Engineer: The target is DNA replication complex GINS protein SLD5 from Opisthorchis felineus.

Target sequence: MDAPVAPDLEEIIGGSDEENEADTELLTPAELLKRLVKVWQNEKVAPELLGAHPDLLSLVQDETDRLEAQAKSLPAGDLRAQIKRLQVERIRYMITDYMRTRISKVEQFAEHILAEERARPDTESPHLTAEEFLFTKSYTNSIKEYLKSVIVSRLPANMQTVKDEDLGRLLQA

Starting minibinder: NDDDDDEDEMDEEYLIRFLERNLRKARRNPSLAKMILARAIRVARLILRAGPSPESSRRIRPILREAEEMAAALSQ

Co-folded model of the target and the binder:
Amino acid sequence: MDAPVAPDLEEIIGGSDEENEADTELLTPAELLKRLVKVWQNEKVAPELLGAHPDLLSLVQDETDRLEAQAKSLPAGDLRAQIKRLQVERIRYMITDYMRTRISKVEQFAEHILAEERARPDTESPHLTAEEFLFTKSYTNSIKEYLKSVIVSRLPANMQTVKDEDLGRLLQA
Amino acid sequence: NDDDDDEDEMDEEYLIRFLERNLRKARRNPSLAKMILARAIRVARLILRAGPSPESSRRIRPILREAEEMAAALSQ
Repeated sequence: MDAPVAPDLEEIIGGSDEENEADTELLTPAELLKRLVKVWQNEKVAPELLGAHPDLLSLVQDETDRLEAQAKSLPAGDLRAQIKRLQVERIRYMITDYMRTRISKVEQFAEHILAEERARPDTESPHLTAEEFLFTKSYTNSIKEYLKSVIVSRLPANMQTVKDEDLGRLLQA
Repeated sequence: NDDDDDEDEMDEEYLIRFLERNLRKARRNPSLAKMILARAIRVARLILRAGPSPESSRRIRPILREAEEMAAALSQ
């Protein structure tokens, strides 16, 4: 599915002044969107789940809501309102596609991602948001319970006591 | 079973530390506090809905209450 063609986001959000890599809270709206595009593109091409950016996404969502409100405050048919709505659609597409990419990786590599996150030192930035962590844990538990019921029901009665470790090996075969 | 309970306890501790970090970040960043607190409140409610241990619930509920109070103060 093709993304809509949109005007230059930097002109809609604000200036394009060059800035140092700084705390996300210090970035202008144009710099926030540049960062979102980079984060989105990196996540799409990387085979592994990359670090989480919850503050960036929240700030971009805030700016998107502001843009949408500005568009609604303008008269019907105003070209400026149409430009703002197109920018809103593009930003929301990027956020949605970014999140879909992350969820797809979680579904493919859930056990590995959880193990890495559990082992991650507190000094490193998390790779899962709390919501993603809870989803990933629930997803793996559901898969384990389903596979236990399917595999155990196919064994003779004397073998229906299977440890989780052994179940993992059976699933890899 | 015993392995699942130990994992749940470690995971709940991980999430509680996440909430505590978010409260500290909100205190240090007044311009972002409203956004950070809204996220912490949402996450705390999600954890409680998932049915954590009673010990974890006793730790999370005060954190949620503090986040709600801090968020309410910003609306004043």

Analyst: All structures and effects of sequence changes here are computed predictions, not measurements.

Engineer: The first step swaps S to G at position 31, a binder loop residue that grazes target E25. Tell me if that compromises predicted binding.

Analyst: No, it stays intact. Glycine grazes E25 too, so the serine side chain probably adds little. The starting sequence remains the working design.

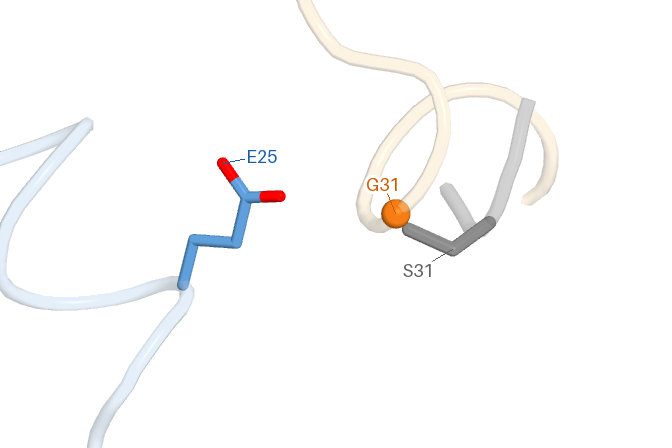
S to G at position 31 near target E25, with the old side chain gray, the new one orange and target residues blue. In every panel, a dashed line is a polar contact in that particular model; the text follows the consensus of the predictions, so the two can differ.

Engineer: R42, in the binder's second helix, forms a salt bridge with target E131. With R to D at position 42, would the modelled complex be more or less stable?

Analyst: Less stable. Aspartate makes no lasting contact, and its negative charge likely suits the neighboring glutamate poorly. We keep arginine.

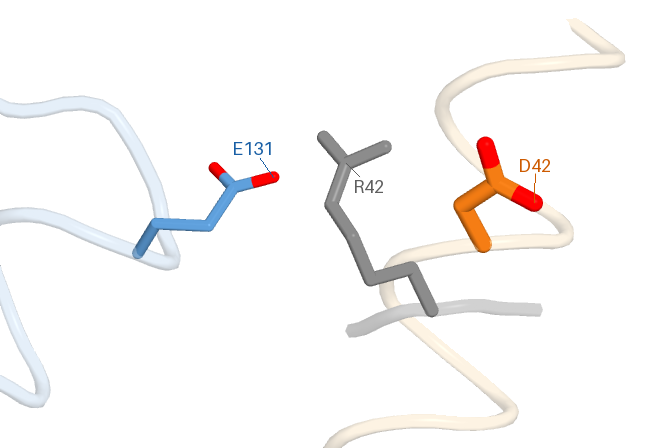
R to D at position 42, with target E131.

Engineer: Binder loop residue L32 rests against target E25 and L59. With L to F at position 32, would predicted binding get stronger?

Analyst: Yes. The pose shifts, phenylalanine packs against target D8, L9, I12 and L59, and binder I36 reaches I12. The larger ring seems to gather these mostly hydrophobic residues together. F32 joins the working design.

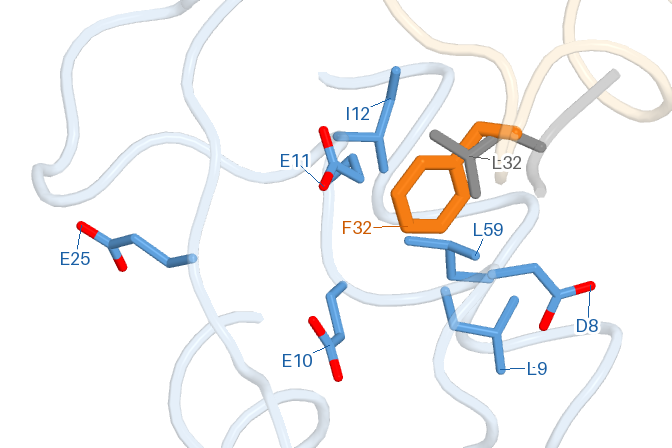
L to F at position 32, with target L9, I12 and L59.

Engineer: M35, in our second helix, lies against target I12, D55, S58 and L59. Suppose we swap M to I at position 35. Is the binder expected to be poorer?

Analyst: Yes, poorer. Isoleucine holds only L59, probably lacking methionine's reach in this pose. M35 stays.

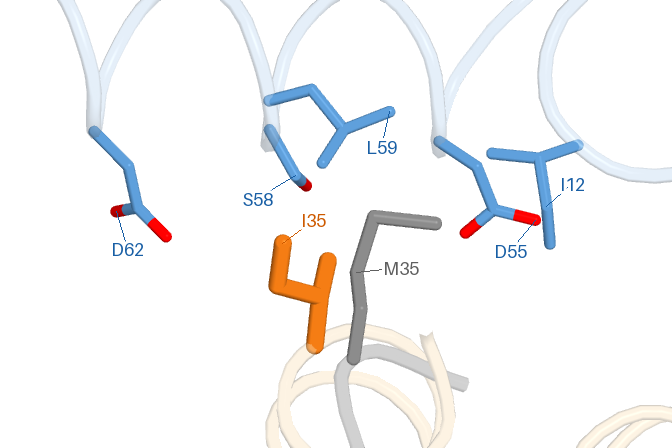
M to I at position 35, with target I12, D55, S58 and L59.

Engineer: Along that helix, V43 packs against target A130. Tell me if V to A at position 43 compromises predicted binding.

Analyst: It doesn't; it strengthens it. Alanine only skims target A130 and E131, but binder F18 gains target P126 and T129, and binder L46 gains E131. Binder D4 also leaves the like-charged target D164. A smaller side chain may let its neighbors settle closer. We carry A43 forward.

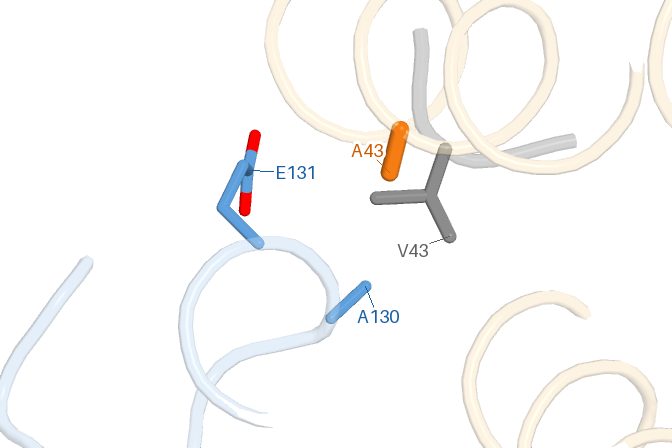
V to A at position 43, with target A130 and E131.

Engineer: Our S31 now has no stable target contact. With S to G at position 31 in this background, would the modelled complex be more or less stable?

Analyst: About equally stable. Glycine makes no lasting contact either, so the working design is unchanged.

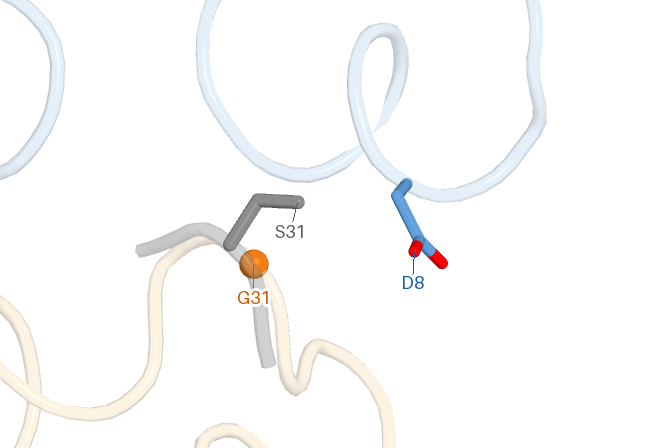
S to G at position 31, with target D8.

Engineer: This step combines D to N at position 11, L to Y at 15, K to L at 25 and M to H at 35. On the target, our D11 bridges R118 and K137, L15 packs against A130, F133 and L134, K25 pairs with D55, and M35 covers D55, S58 and L59. Would predicted binding get stronger?

Analyst: No, it would weaken greatly, with no reliable pose emerging. Removing charge pairs while disturbing hydrophobic packing could explain that, but no single swap can be blamed. All are dropped.

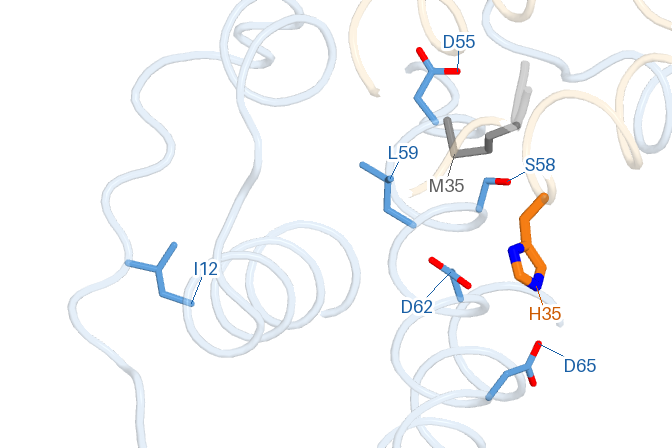
M to H at position 35, with target D55, S58 and L59.

Engineer: Our R42 now only brushes target E131. Suppose we swap R to Y at position 42. Is the binder expected to be poorer?

Analyst: No, about as good. Tyrosine packs against E131, while binder R17 loses its packing with target D122. Positive charge appears dispensable at 42 in this background, though we keep arginine.

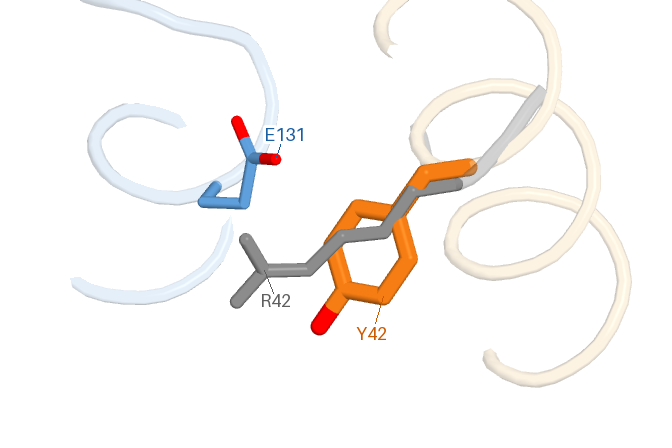
R to Y at position 42, with target E131.

Engineer: R21, in our first helix, hydrogen-bonds to the backbone of target D122 and leans on P126. Tell me if R to N at position 21 compromises predicted binding.

Analyst: No, it holds. Asparagine hydrogen-bonds to D122, perhaps compensating, though the P126 contact and our R17's packing with D122 go. It isn't adopted.

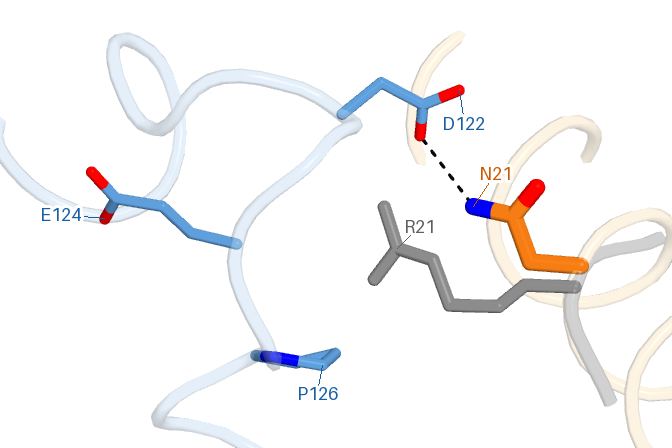
R to N at position 21, with target D122 and P126.

Engineer: With R to M at position 21, replacing that same arginine, would the modelled complex be more or less stable?

Analyst: About equally stable. Methionine keeps P126 without the hydrogen bond, and binder S31 gains a bond to target D8. Neither arginine contact seems essential alone. R21 stays.

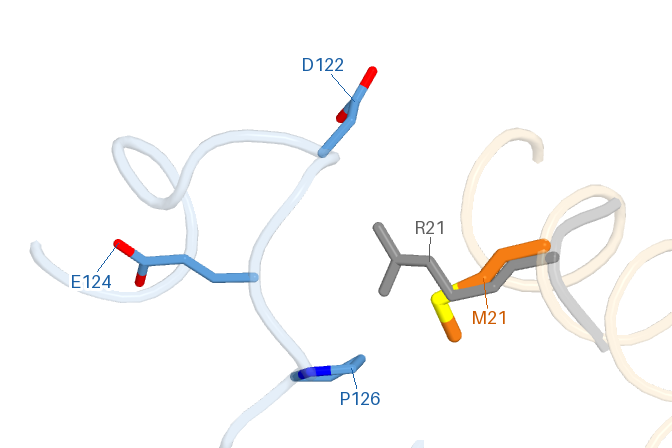
R to M at position 21, with target D122 and P126.

Engineer: Binder R28 forms a salt bridge with target E11. With R to L at position 28, would predicted binding get stronger?

Analyst: No, it would stay about the same. Leucine finds no partner, our K25 and N29 lose contacts with E11, and N29 gains target L9. The E11 contacts appear to matter little. We keep R28.

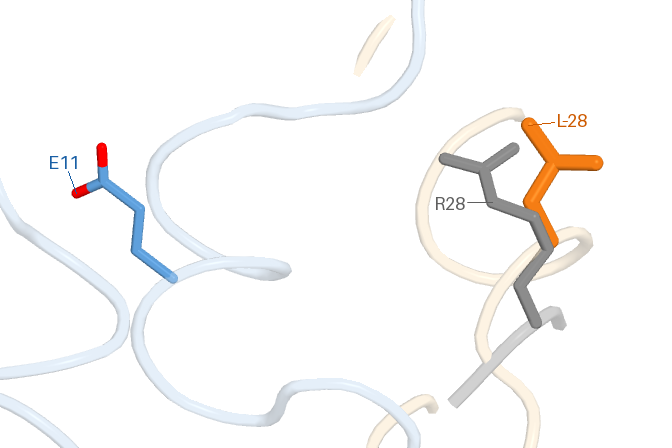
R to L at position 28, with target E11.

Engineer: Suppose we combine Y to V at position 14, K to Y at 25, I to R at 36 and I to L at 47. On the target, our Y14 hydrogen-bonds to E117 and packs against F133, K25 pairs with D55, I36 touches I12, and I47 skims A130 and L134. Is the binder expected to be poorer?

Analyst: Yes, much poorer. The pose shifts: V14 touches target R118 and F133 but loses E117, Y25 moves to target A22, R36 takes over the D55 bridge, and L47 has no steady partner. Losing the tyrosine's hydrogen bond may contribute, but the effects can't be separated. None is kept.

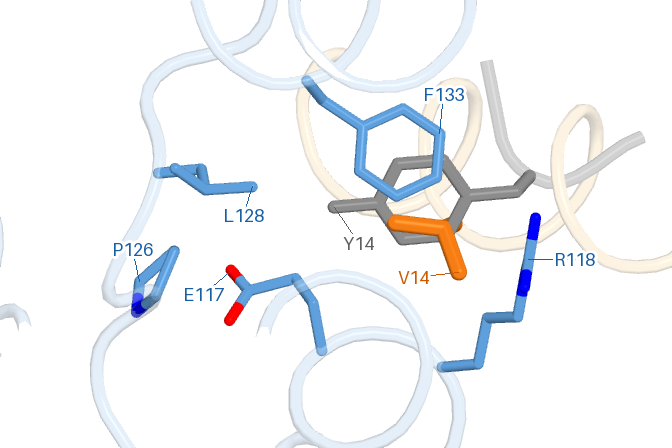
Y to V at position 14, with target E117, R118 and F133.

Engineer: Our D8 pairs with target K137. Tell me if D to E at position 8 compromises predicted binding.

Analyst: No, it is intact. Glutamate preserves the salt bridge, suggesting either acid serves. D8 stays.

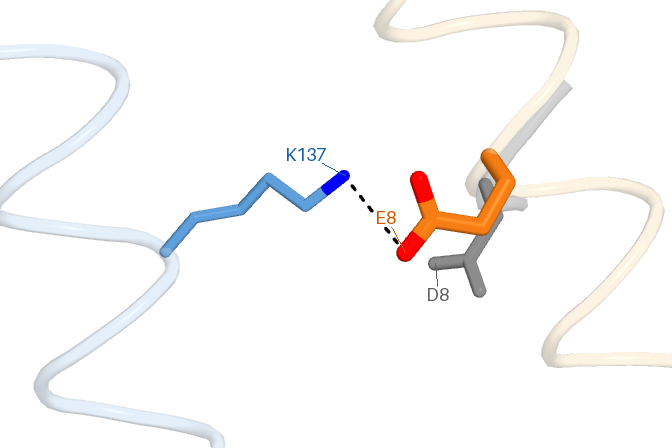
D to E at position 8, with target K137.

Engineer: Take F to Y at position 18, S to G at 31, M to V at 35 and R to N at 39. On the target, our F18 covers P126, T129 and A130, S31 touches nothing steadily, M35 covers D55, S58 and L59, and R39 contacts P54, D55 and S58, with a salt bridge to D55. Would the modelled complex be more or less stable?

Analyst: More stable. Y18 keeps the ring packing and adds a hydrogen bond to the backbone of target A130. N39 hydrogen-bonds to target D55, S58 and the P54 backbone. V35 packs against D55 and L59, our I36 gains D55, and G31 stays free. The new hydrogen bonds may help, though no swap earns individual credit. Since isoleucine alone hurt at 35, valine may depend on its companions. All four enter the working design.

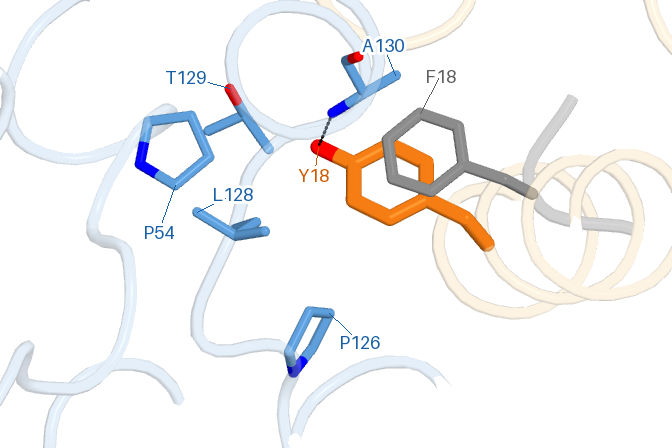
F to Y at position 18, with target P126, T129 and A130.

Engineer: Binder A50 just reaches target L134. With A to P at position 50, would predicted binding get stronger?

Analyst: No, it would hardly change. Proline loses that touch, which was probably marginal. We keep alanine.

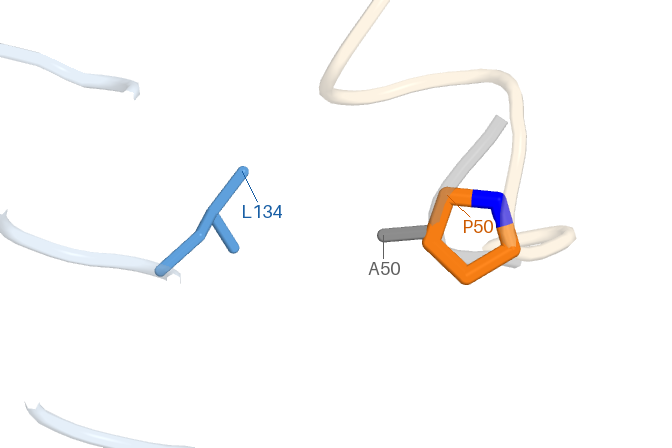
A to P at position 50, with target L134.

Engineer: Our N1 has no steady target partner. Suppose we swap N to W at position 1. Is the binder expected to be poorer?

Analyst: No, about as good. Tryptophan finds no partner either, and isn't adopted.

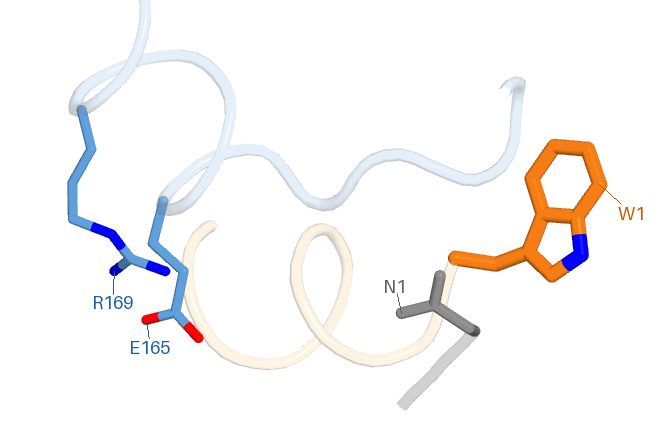
N to W at position 1, with target E165 and R169.

Engineer: Consider E to D at position 7, D to N at 11, Y to Q at 14 and P to A at 30. On the target, our E7 bridges R118, D11 bridges R118 and K137, Y14 engages E117 and F133, and P30 is free. Tell me if these compromise predicted binding.

Analyst: Yes, severely. D7 loses R118, N11 packs against F133 and K137 without salt bridges, and Q14 touches R118 and F133 but not E117. A30 stays free, and our Y18 loses its backbone bond. Dismantling the charge network is a plausible cause, though not an isolated one. We drop the set.

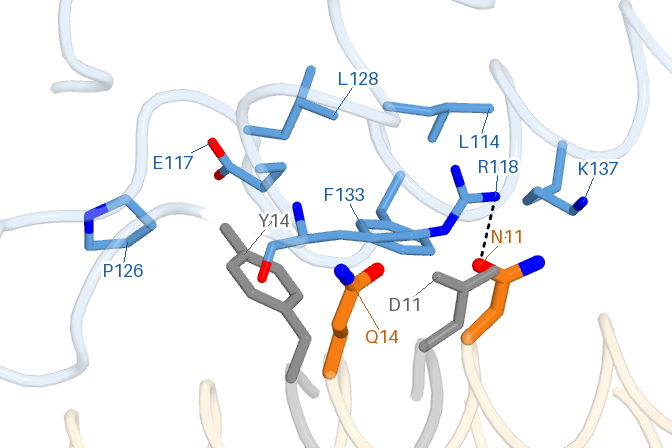
D to N at position 11 and Y to Q at 14, with target E117, R118, F133 and K137.

Engineer: Take Y to D at position 18, N to I at 29, P to A at 30 and R to E at 42. Our Y18 covers target P126, T129 and A130, N29 and P30 lack steady partners, and R42 again bridges target E131. Would the modelled complex be more or less stable?

Analyst: Far less stable, with no trustworthy pose. Losing the ring and placing an acid near E131 could both contribute. The working design stands.

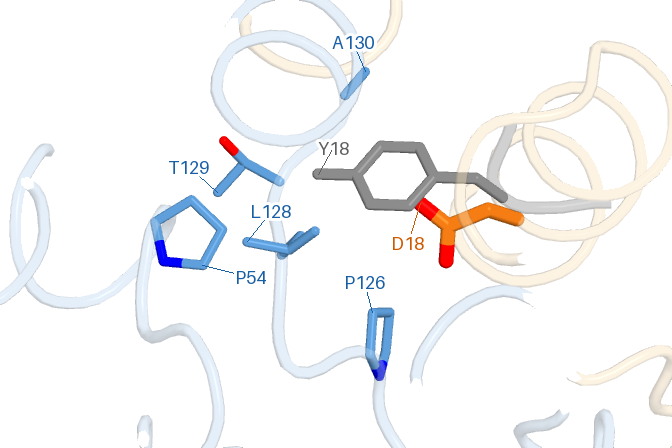
Y to D at position 18, overlaid on the earlier pose with target P126, T129 and A130.

Engineer: Which design is best overall?

Analyst: The one carrying Y18, G31, F32, V35, N39 and A43, predicted to bind far better than the start, with a confidently modelled interface: NDDDDDEDEMDEEYLIRYLERNLRKARRNPGFAKVILANAIRAARLILRAGPSPESSRRIRPILREAEEMAAALSQ

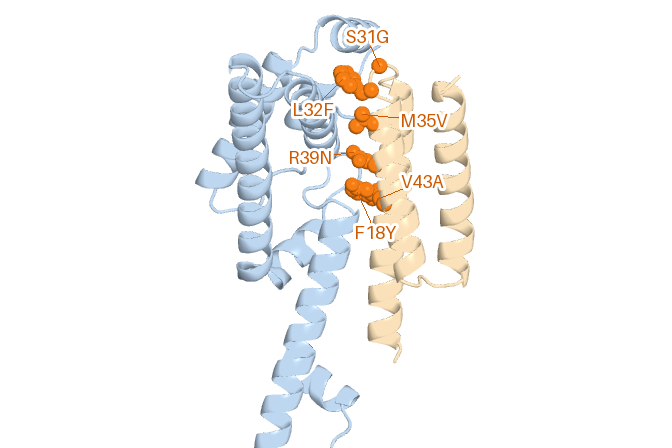
The final complex, with the target pale blue, the binder pale orange and changed side chains as orange spheres.

Engineer: What does this target want from a binder?

Analyst: Along the binder's first helix, the predictions favor acids at 7, 8 and 11 facing target R118 and K137, tyrosine at 14 for E117 and F133, leucine at 15 against A130, F133 and L134, and an aromatic ring at 18 over P126 through A130. Much of that evidence comes from grouped swaps.

Single swaps support phenylalanine at binder position 32, beside target L59, and a small residue at 43. Around target D55, the favored design combines K25, V35, I36 and a hydrogen-bonding N39. Binder positions 1, 21, 28, 31 and 50 tolerate the swaps tried. The predictions argue against an acid at 42, isoleucine alone at 35, and sets of swaps that strip the first helix of its salt bridges or aromatic rings.